The starting design was a 65-residue minibinder whose three helices and a long loop lay against a protein tyrosine phosphatase from Shewanella. All structures and changes in binding described here were computed, not measured.

Target sequence: MKKRILFLCVGNSARSQLAEALLKHQAQDLFEVFSAGTEPEPIDERTLYVLQKNNLDTSELRSKSVNEFSGQSFDFVISLCEKSTQECQSFPLADKIIAWDYPDPRIESGTRGFEQTFRELNERIKMFVLVQSKDLND

Starting binder sequence: QKVFFPNFSSEEEYKEFLKILAKLLNEKDVFFEGDEEEGVDSVERIFNKMDPEEQKELFDVFLAQ

In silico complex, binder last:
Amino acid sequence: MKKRILFLCVGNSARSQLAEALLKHQAQDLFEVFSAGTEPEPIDERTLYVLQKNNLDTSELRSKSVNEFSGQSFDFVISLCEKSTQECQSFPLADKIIAWDYPDPRIESGTRGFEQTFRELNERIKMFVLVQSKDLND
Amino acid sequence: QKVFFPNFSSEEEYKEFLKILAKLLNEKDVFFEGDEEEGVDSVERIFNKMDPEEQKELFDVFLAQ
Repeated sequence: MKKRILFLCVGNSARSQLAEALLKHQAQDLFEVFSAGTEPEPIDERTLYVLQKNNLDTSELRSKSVNEFSGQSFDFVISLCEKSTQECQSFPLADKIIAWDYPDPRIESGTRGFEQTFRELNERIKMFVLVQSKDLND
Repeated sequence: QKVFFPNFSSEEEYKEFLKILAKLLNEKDVFFEGDEEEGVDSVERIFNKMDPEEQKELFDVFLAQ
């Protein structure tokens, strides 16, 4: 059975969408990957820009409330900002809750912050996949 | 000095850990156009942002090498 991963941030418009796309790209054969927001907002156009620039599929991206996953269980819930980390402490159906705090890329104008966040998340997700691939030897 | 696990006997062993991590990460086929290979400095920066449990899990991968 694939491990189920939920990336969480406040808006589900930037960081968690980037993370979902990147983990799917790196290891969709190992994971079922989802993302959500505690206060969902429309997907930022710069999220779409960075993903499309890197030839990643954006046709199914949707901003979603964490409430859509009520009653579902996850092996990991990964919070990408301090605010959502505090709110996800009580997520009742997560085996493990992890905080990967990243600055909101929307604060800076233009695409630079989104491109930086994309590259940093790609590297951090490679480390996550490396760890989880080793755990399969249990 | 950044972070030392109990099993490191010296700064050289810590730097070797970072080199091995960089090598493992660069062996993954997940580079995008314009990306450069990960260097020890970038790996160390990300490692130091991890909480201790995540650091330990990554260190355990190194031990399995």

Binder L25, I46, M50 and L58 gathered around target M127, while binder L24 and V61 covered nearby hydrophobic residues of the same target helix. In the long loop, F32 rested on a patch including target H25, L56 and F118. On the third helix, E53 and E57 formed salt bridges with target K96, and E54 with target R124. Each round mutated the best design so far, the incumbent.

## Round 1: E38D/E54R/V61M

As I read the prediction, E38D/E54R/V61M was a large loss for binding. The variant had no reliable placement, so its new contacts were unknown. Binder E54 had hydrogen-bonded to target W100 and paired with target R124, and arginine plausibly turned that attraction into repulsion. Shortening E38 beside target E123, or enlarging V61 against target V131, may also have contributed.

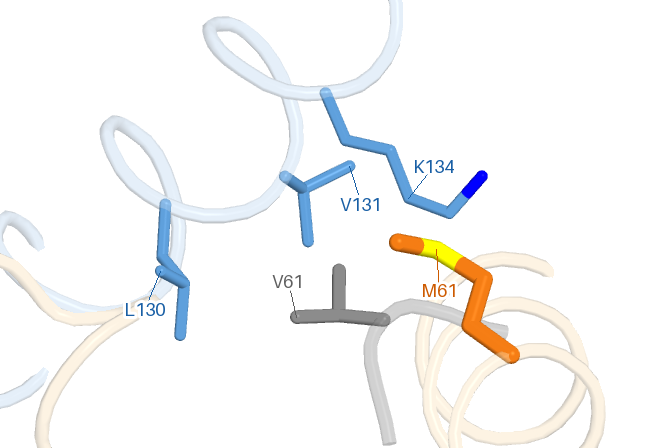
V61M, overlaid on the earlier pose, with the old side chain gray, the new one orange and target L130, V131 and K134 blue. Each close-up shows one of several predicted models, with close polar atoms joined by dashes; a bond that most other predictions lack is treated as absent in the text.

## Round 2: L25R/E38M/E54I

Computed against the incumbent, L25R/E38M/E54I came out strongly negative for binding. Again no trustworthy complex emerged. L25R put a charge where leucine had rested on target K126 and M127, and E54I removed the partner of target R124. Either could have outweighed any relief from neutralizing E38 near the acidic target E123.

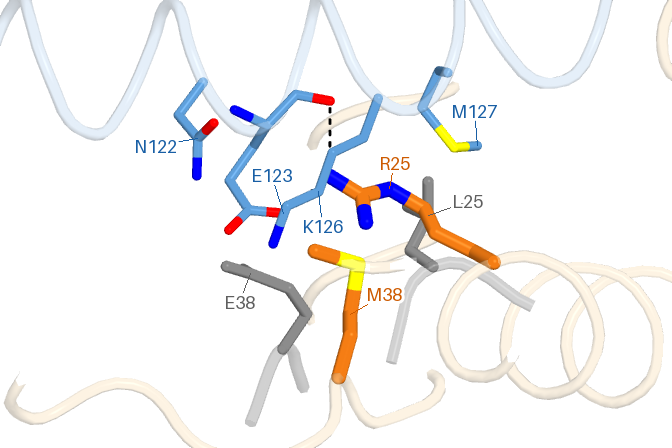
L25R and E38M with target N122, E123, K126 and M127.

## Round 3: M50Q/E57A

The binder carrying M50Q/E57A was predicted to outperform the incumbent, and replaced it. Q50 only grazed target R124 and M127, and A57 kept its contact with target V131 but lost the salt bridge. These local losses did not explain the gain, which may have come from a shift of the whole binder. Its N26 and D29 gained hydrogen bonds to target K126 and N122, respectively, and its F31 now occupied the patch F32 had held.

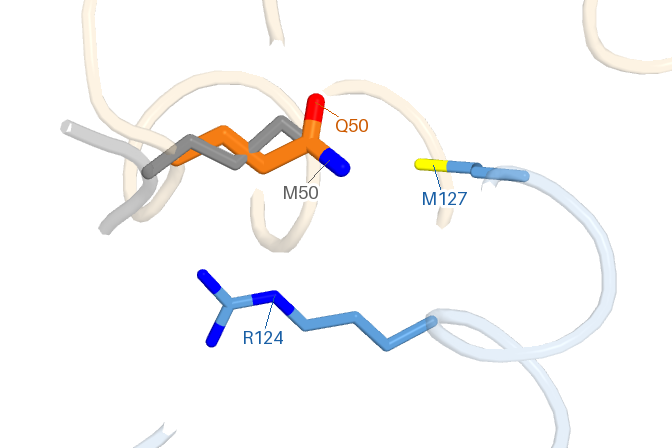
M50Q with target R124 and M127.

## Round 4: N26Q/L58V

Once N26Q/L58V was made, the modelled binder gripped more loosely than the incumbent. The longer Q26 lost the hydrogen bond to target K126, and the shorter V58 reached target V131 but no longer M127. Either loss could account for the result.

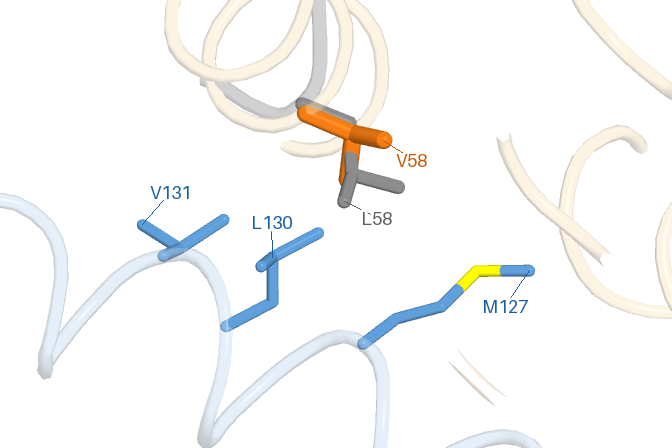
L58V with target M127, L130 and V131.

## Round 5: D29G/F31S

On the prediction, I would call D29G/F31S a non-event for binding, and the incumbent stayed. G29 gave up polar links to target N122 and K126, and S31 left the patch around target F118. The binder shifted, however, bringing its L24 onto target L130 and its V30 onto target H25 and Q26, which perhaps compensated.

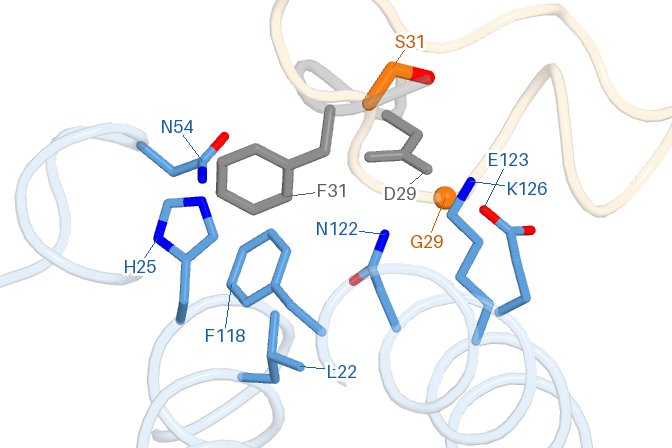
F31S and D29G with target residues including H25, F118, N122 and K126.

## Round 6: F32R/S42D/K49I

The computed outcome of F32R/S42D/K49I was sharply negative for binding relative to the incumbent. The variant could not be placed with confidence. K49I removed a salt bridge to target E120, and S42D added an acid near target E123, so a charge mismatch along the second helix was plausible. F32 had made little contact, leaving its role unclear.

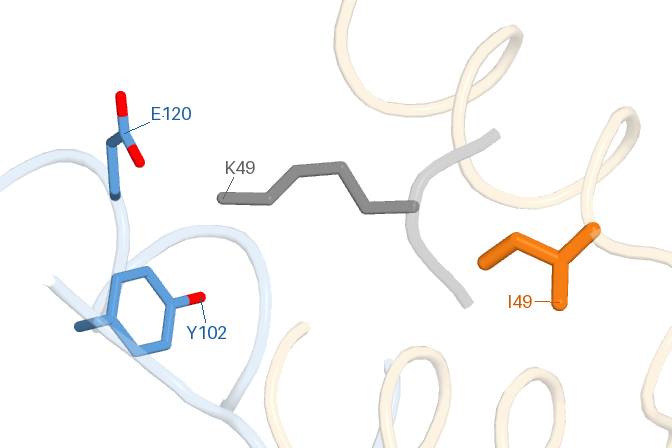
K49I, overlaid on the earlier pose, with target Y102 and E120.

## Round 7: L25I/E54M

The binder carrying L25I/E54M matched the incumbent in predicted binding and was not kept. I25 held target K126 and M127 but lost L130, which binder L24 picked up as the pose shifted. M54 traded the glutamate's polar bonds for contact with target V131, suggesting that those bonds were replaceable in this setting.

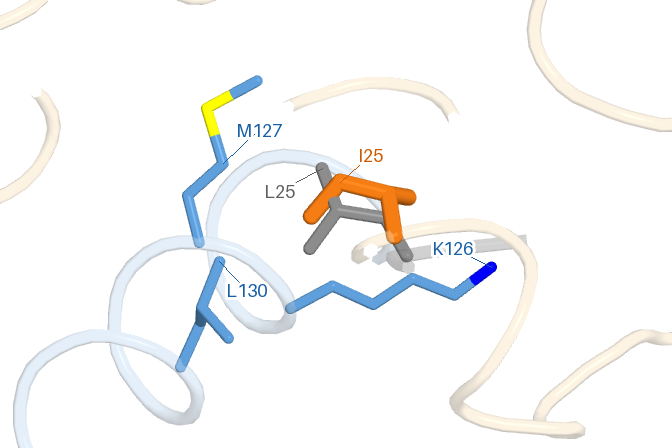
L25I with target K126, M127 and L130.

## Round 8: F32L/Q50P

With F32L/Q50P in place, the expected grip was far looser than the incumbent's. No dependable pose was found, and since both original residues had only brushed the target, lost contacts explained little. Proline restricts the backbone and may have distorted the turn between the binder's second and third helices.

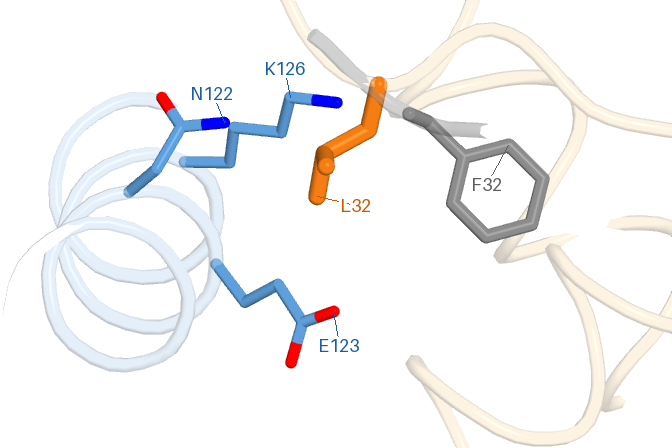
F32L with target N122, E123 and K126.

## Round 9: Q50L/E54L

To my eye, Q50L/E54L was a predicted loss for binding. L50 settled against target R124 and M127, and L54 against target V131, but the hydrogen bond to target W100 and the salt bridge to target R124 disappeared. Here, unlike in round 7, added hydrophobic contact apparently failed to repay the polar losses.

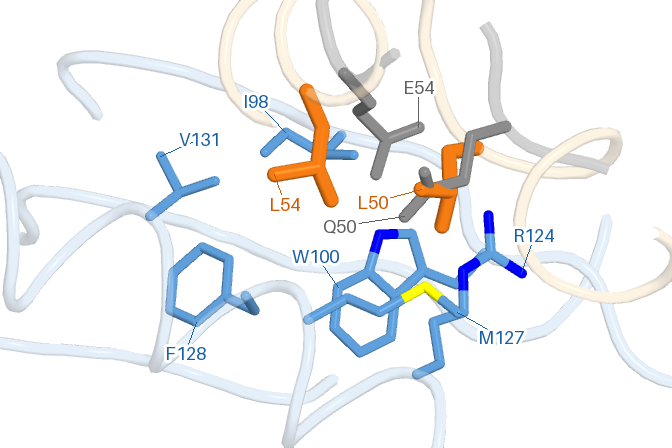
E54L and Q50L with target residues including W100, R124, M127 and V131.

## Round 10: S9K/I46T

Computed against the incumbent, S9K/I46T was positive for binding and was carried forward. T46 preserved the packing against target E123, R124 and M127 and added a hydrogen bond to E123, as did binder S42. Threonine is branched like isoleucine but bears a hydroxyl, which probably suited this border between greasy and charged surface. Binder position 9 had no lasting contact before or after, though an indirect contribution remained possible.

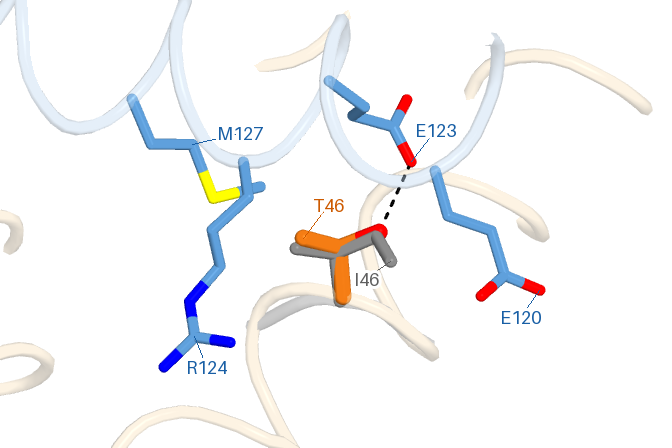
I46T with target E120, E123, R124 and M127.

## Round 11: D29P/V43T

The binder carrying D29P/V43T fell far short of the incumbent in predicted binding. Its position on the target was uncertain. D29P removed the side chain that had bonded to target N122 and K126, while V43T put a hydroxyl where valine had leaned on target M127. This round alone could not separate the two.

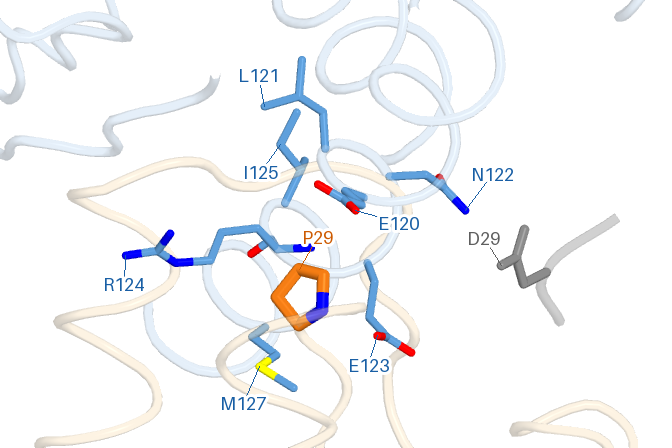
D29P, overlaid on the earlier pose, with target residues including N122, E123 and M127.

## Round 12: L25F/E53I

After L25F/E53I, the binder was expected to hold on far more loosely than the incumbent. The bulkier F25 still met target K126 and M127 but missed L130, and I53 lost the salt bridge to target K96 without finding another partner. A poorer fit, the missing charge pair or both may have been responsible.

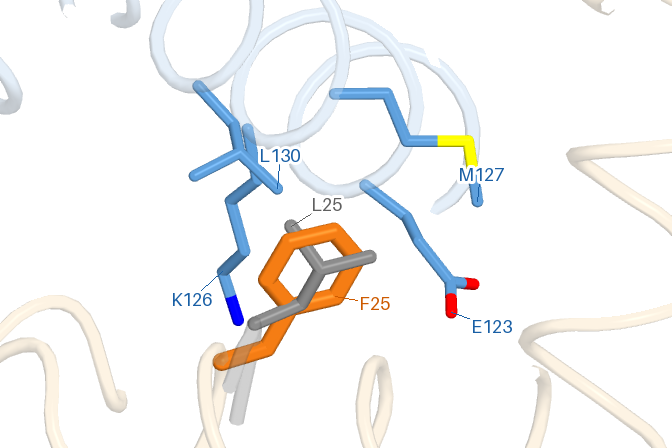
L25F with target E123, K126, M127 and L130.

## Round 13: A57M/L58W

As I read the model, A57M/L58W was a heavy loss for binding. M57 moved from target V131 to F76, while W58 stayed on target M127 and V131. Despite new contacts elsewhere, binder T46 lost its hydrogen bond and binder V61 left target L130. The added bulk probably disturbed how the helices sat.

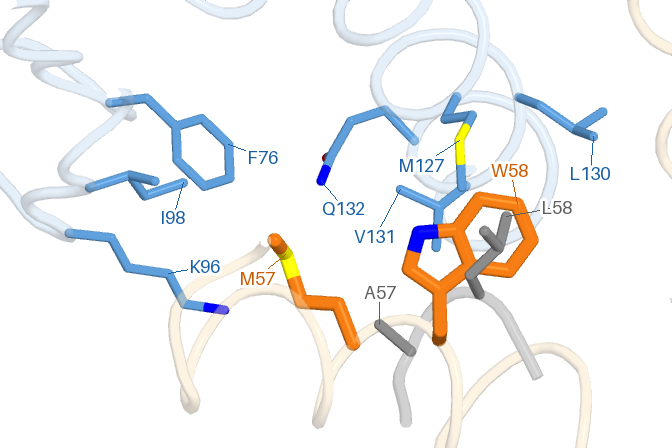
L58W and A57M with target residues including F76, M127, L130 and V131.

## Round 14: K28M/D29P/F32L

The computed result for K28M/D29P/F32L was positive for binding, making this the new incumbent. P29 surrendered the aspartate's contacts, but two idle positions engaged: M28 lay against target K126 and V129, and L32 against target H25, L56 and F118. The backbone of binder F31 also hydrogen-bonded to target H25, and binder E33 to target N55. D29P and F32L had each appeared in a large predicted loss, so their value seemingly depended on the surrounding mutations.

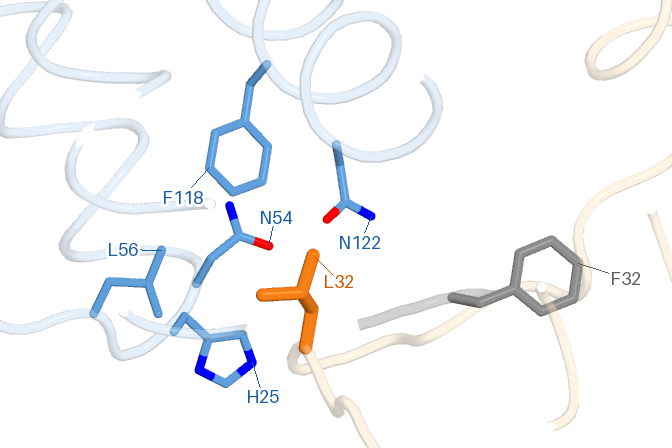
F32L, with the old binder overlaid on the new pose, beside target H25, N54, L56, F118 and N122.

## Round 15: V30M/S42R

The binder carrying V30M/S42R underperformed the incumbent in modelled binding. R42 exchanged a hydrogen bond for a salt bridge with target E123, but binder T46 lost its own bond to that residue. M30 let go of target Q26, and binder L32 of target L56. The new charge pair apparently did not cover these losses.

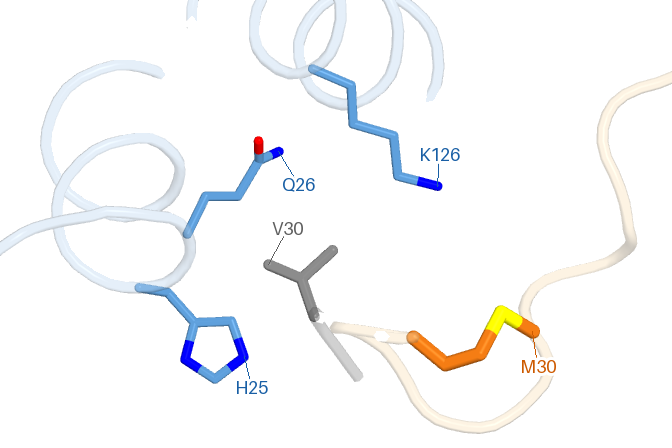
V30M with target H25, Q26 and K126.

## Round 16: V30M/V43T

Once V30M/V43T was made, the predicted grip was much weaker than the incumbent's. The valines had touched target Q26 and M127, respectively, and no credible complex showed what replaced those contacts. Both variants containing V43T ended this way, casting suspicion on a polar group there, although it was never tested alone.

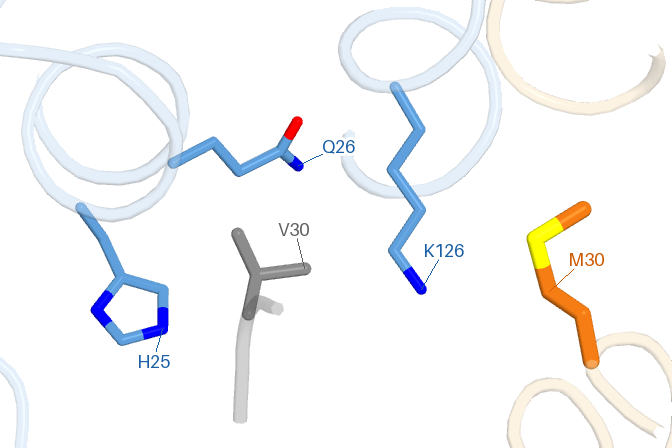
V30M, overlaid on the earlier pose, with target H25, Q26 and K126.

## The final design

The best design came from round 14. It carried S9K/K28M/D29P/F32L/I46T/M50Q/E57A and was predicted to bind far better than the start, with a confidently modelled interface.

Final binder sequence: QKVFFPNFKSEEEYKEFLKILAKLLNEMPVFLEGDEEEGVDSVERTFNKQDPEEQKALFDVFLAQ

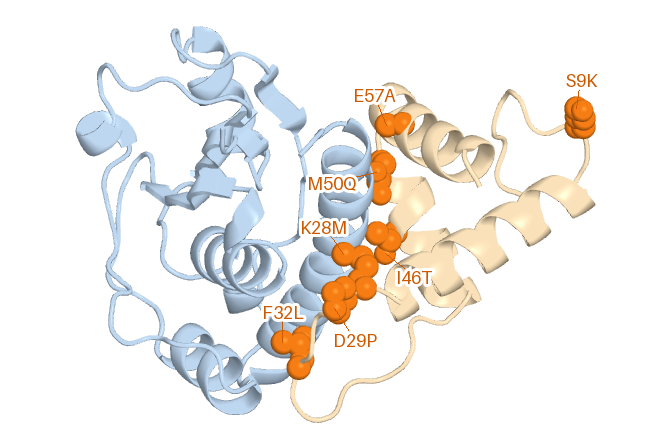
The final complex, with the target pale blue, the binder pale orange and the side chains that differ from the start as orange spheres.

For this target, the predictions favored medium-sized hydrophobic side chains over its M127, L130 and V131, supplied by binder L21, L24, L25, V43, L58 and V61, with a small A57 alongside. In the binder's loop, they favored M28, V30 and L32, accompanied by P29, reaching target V129, Q26 and the H25 patch. Around the edge, they favored matched polar groups: binder hydroxyls at 42 and 46 for target E123, K49 for target E120, E53 for target K96, and E54 for target W100 and R124, though methionine at 54 was tolerated once.

Because mutations always came in groups, the cautions are inferences. The predictions disfavored variants with a charged or aromatic residue at binder position 25, methionine at 30, a charge at 42, a polar residue at 43, proline at 50, a positive charge at 54, or a side chain smaller or much larger than leucine at 58.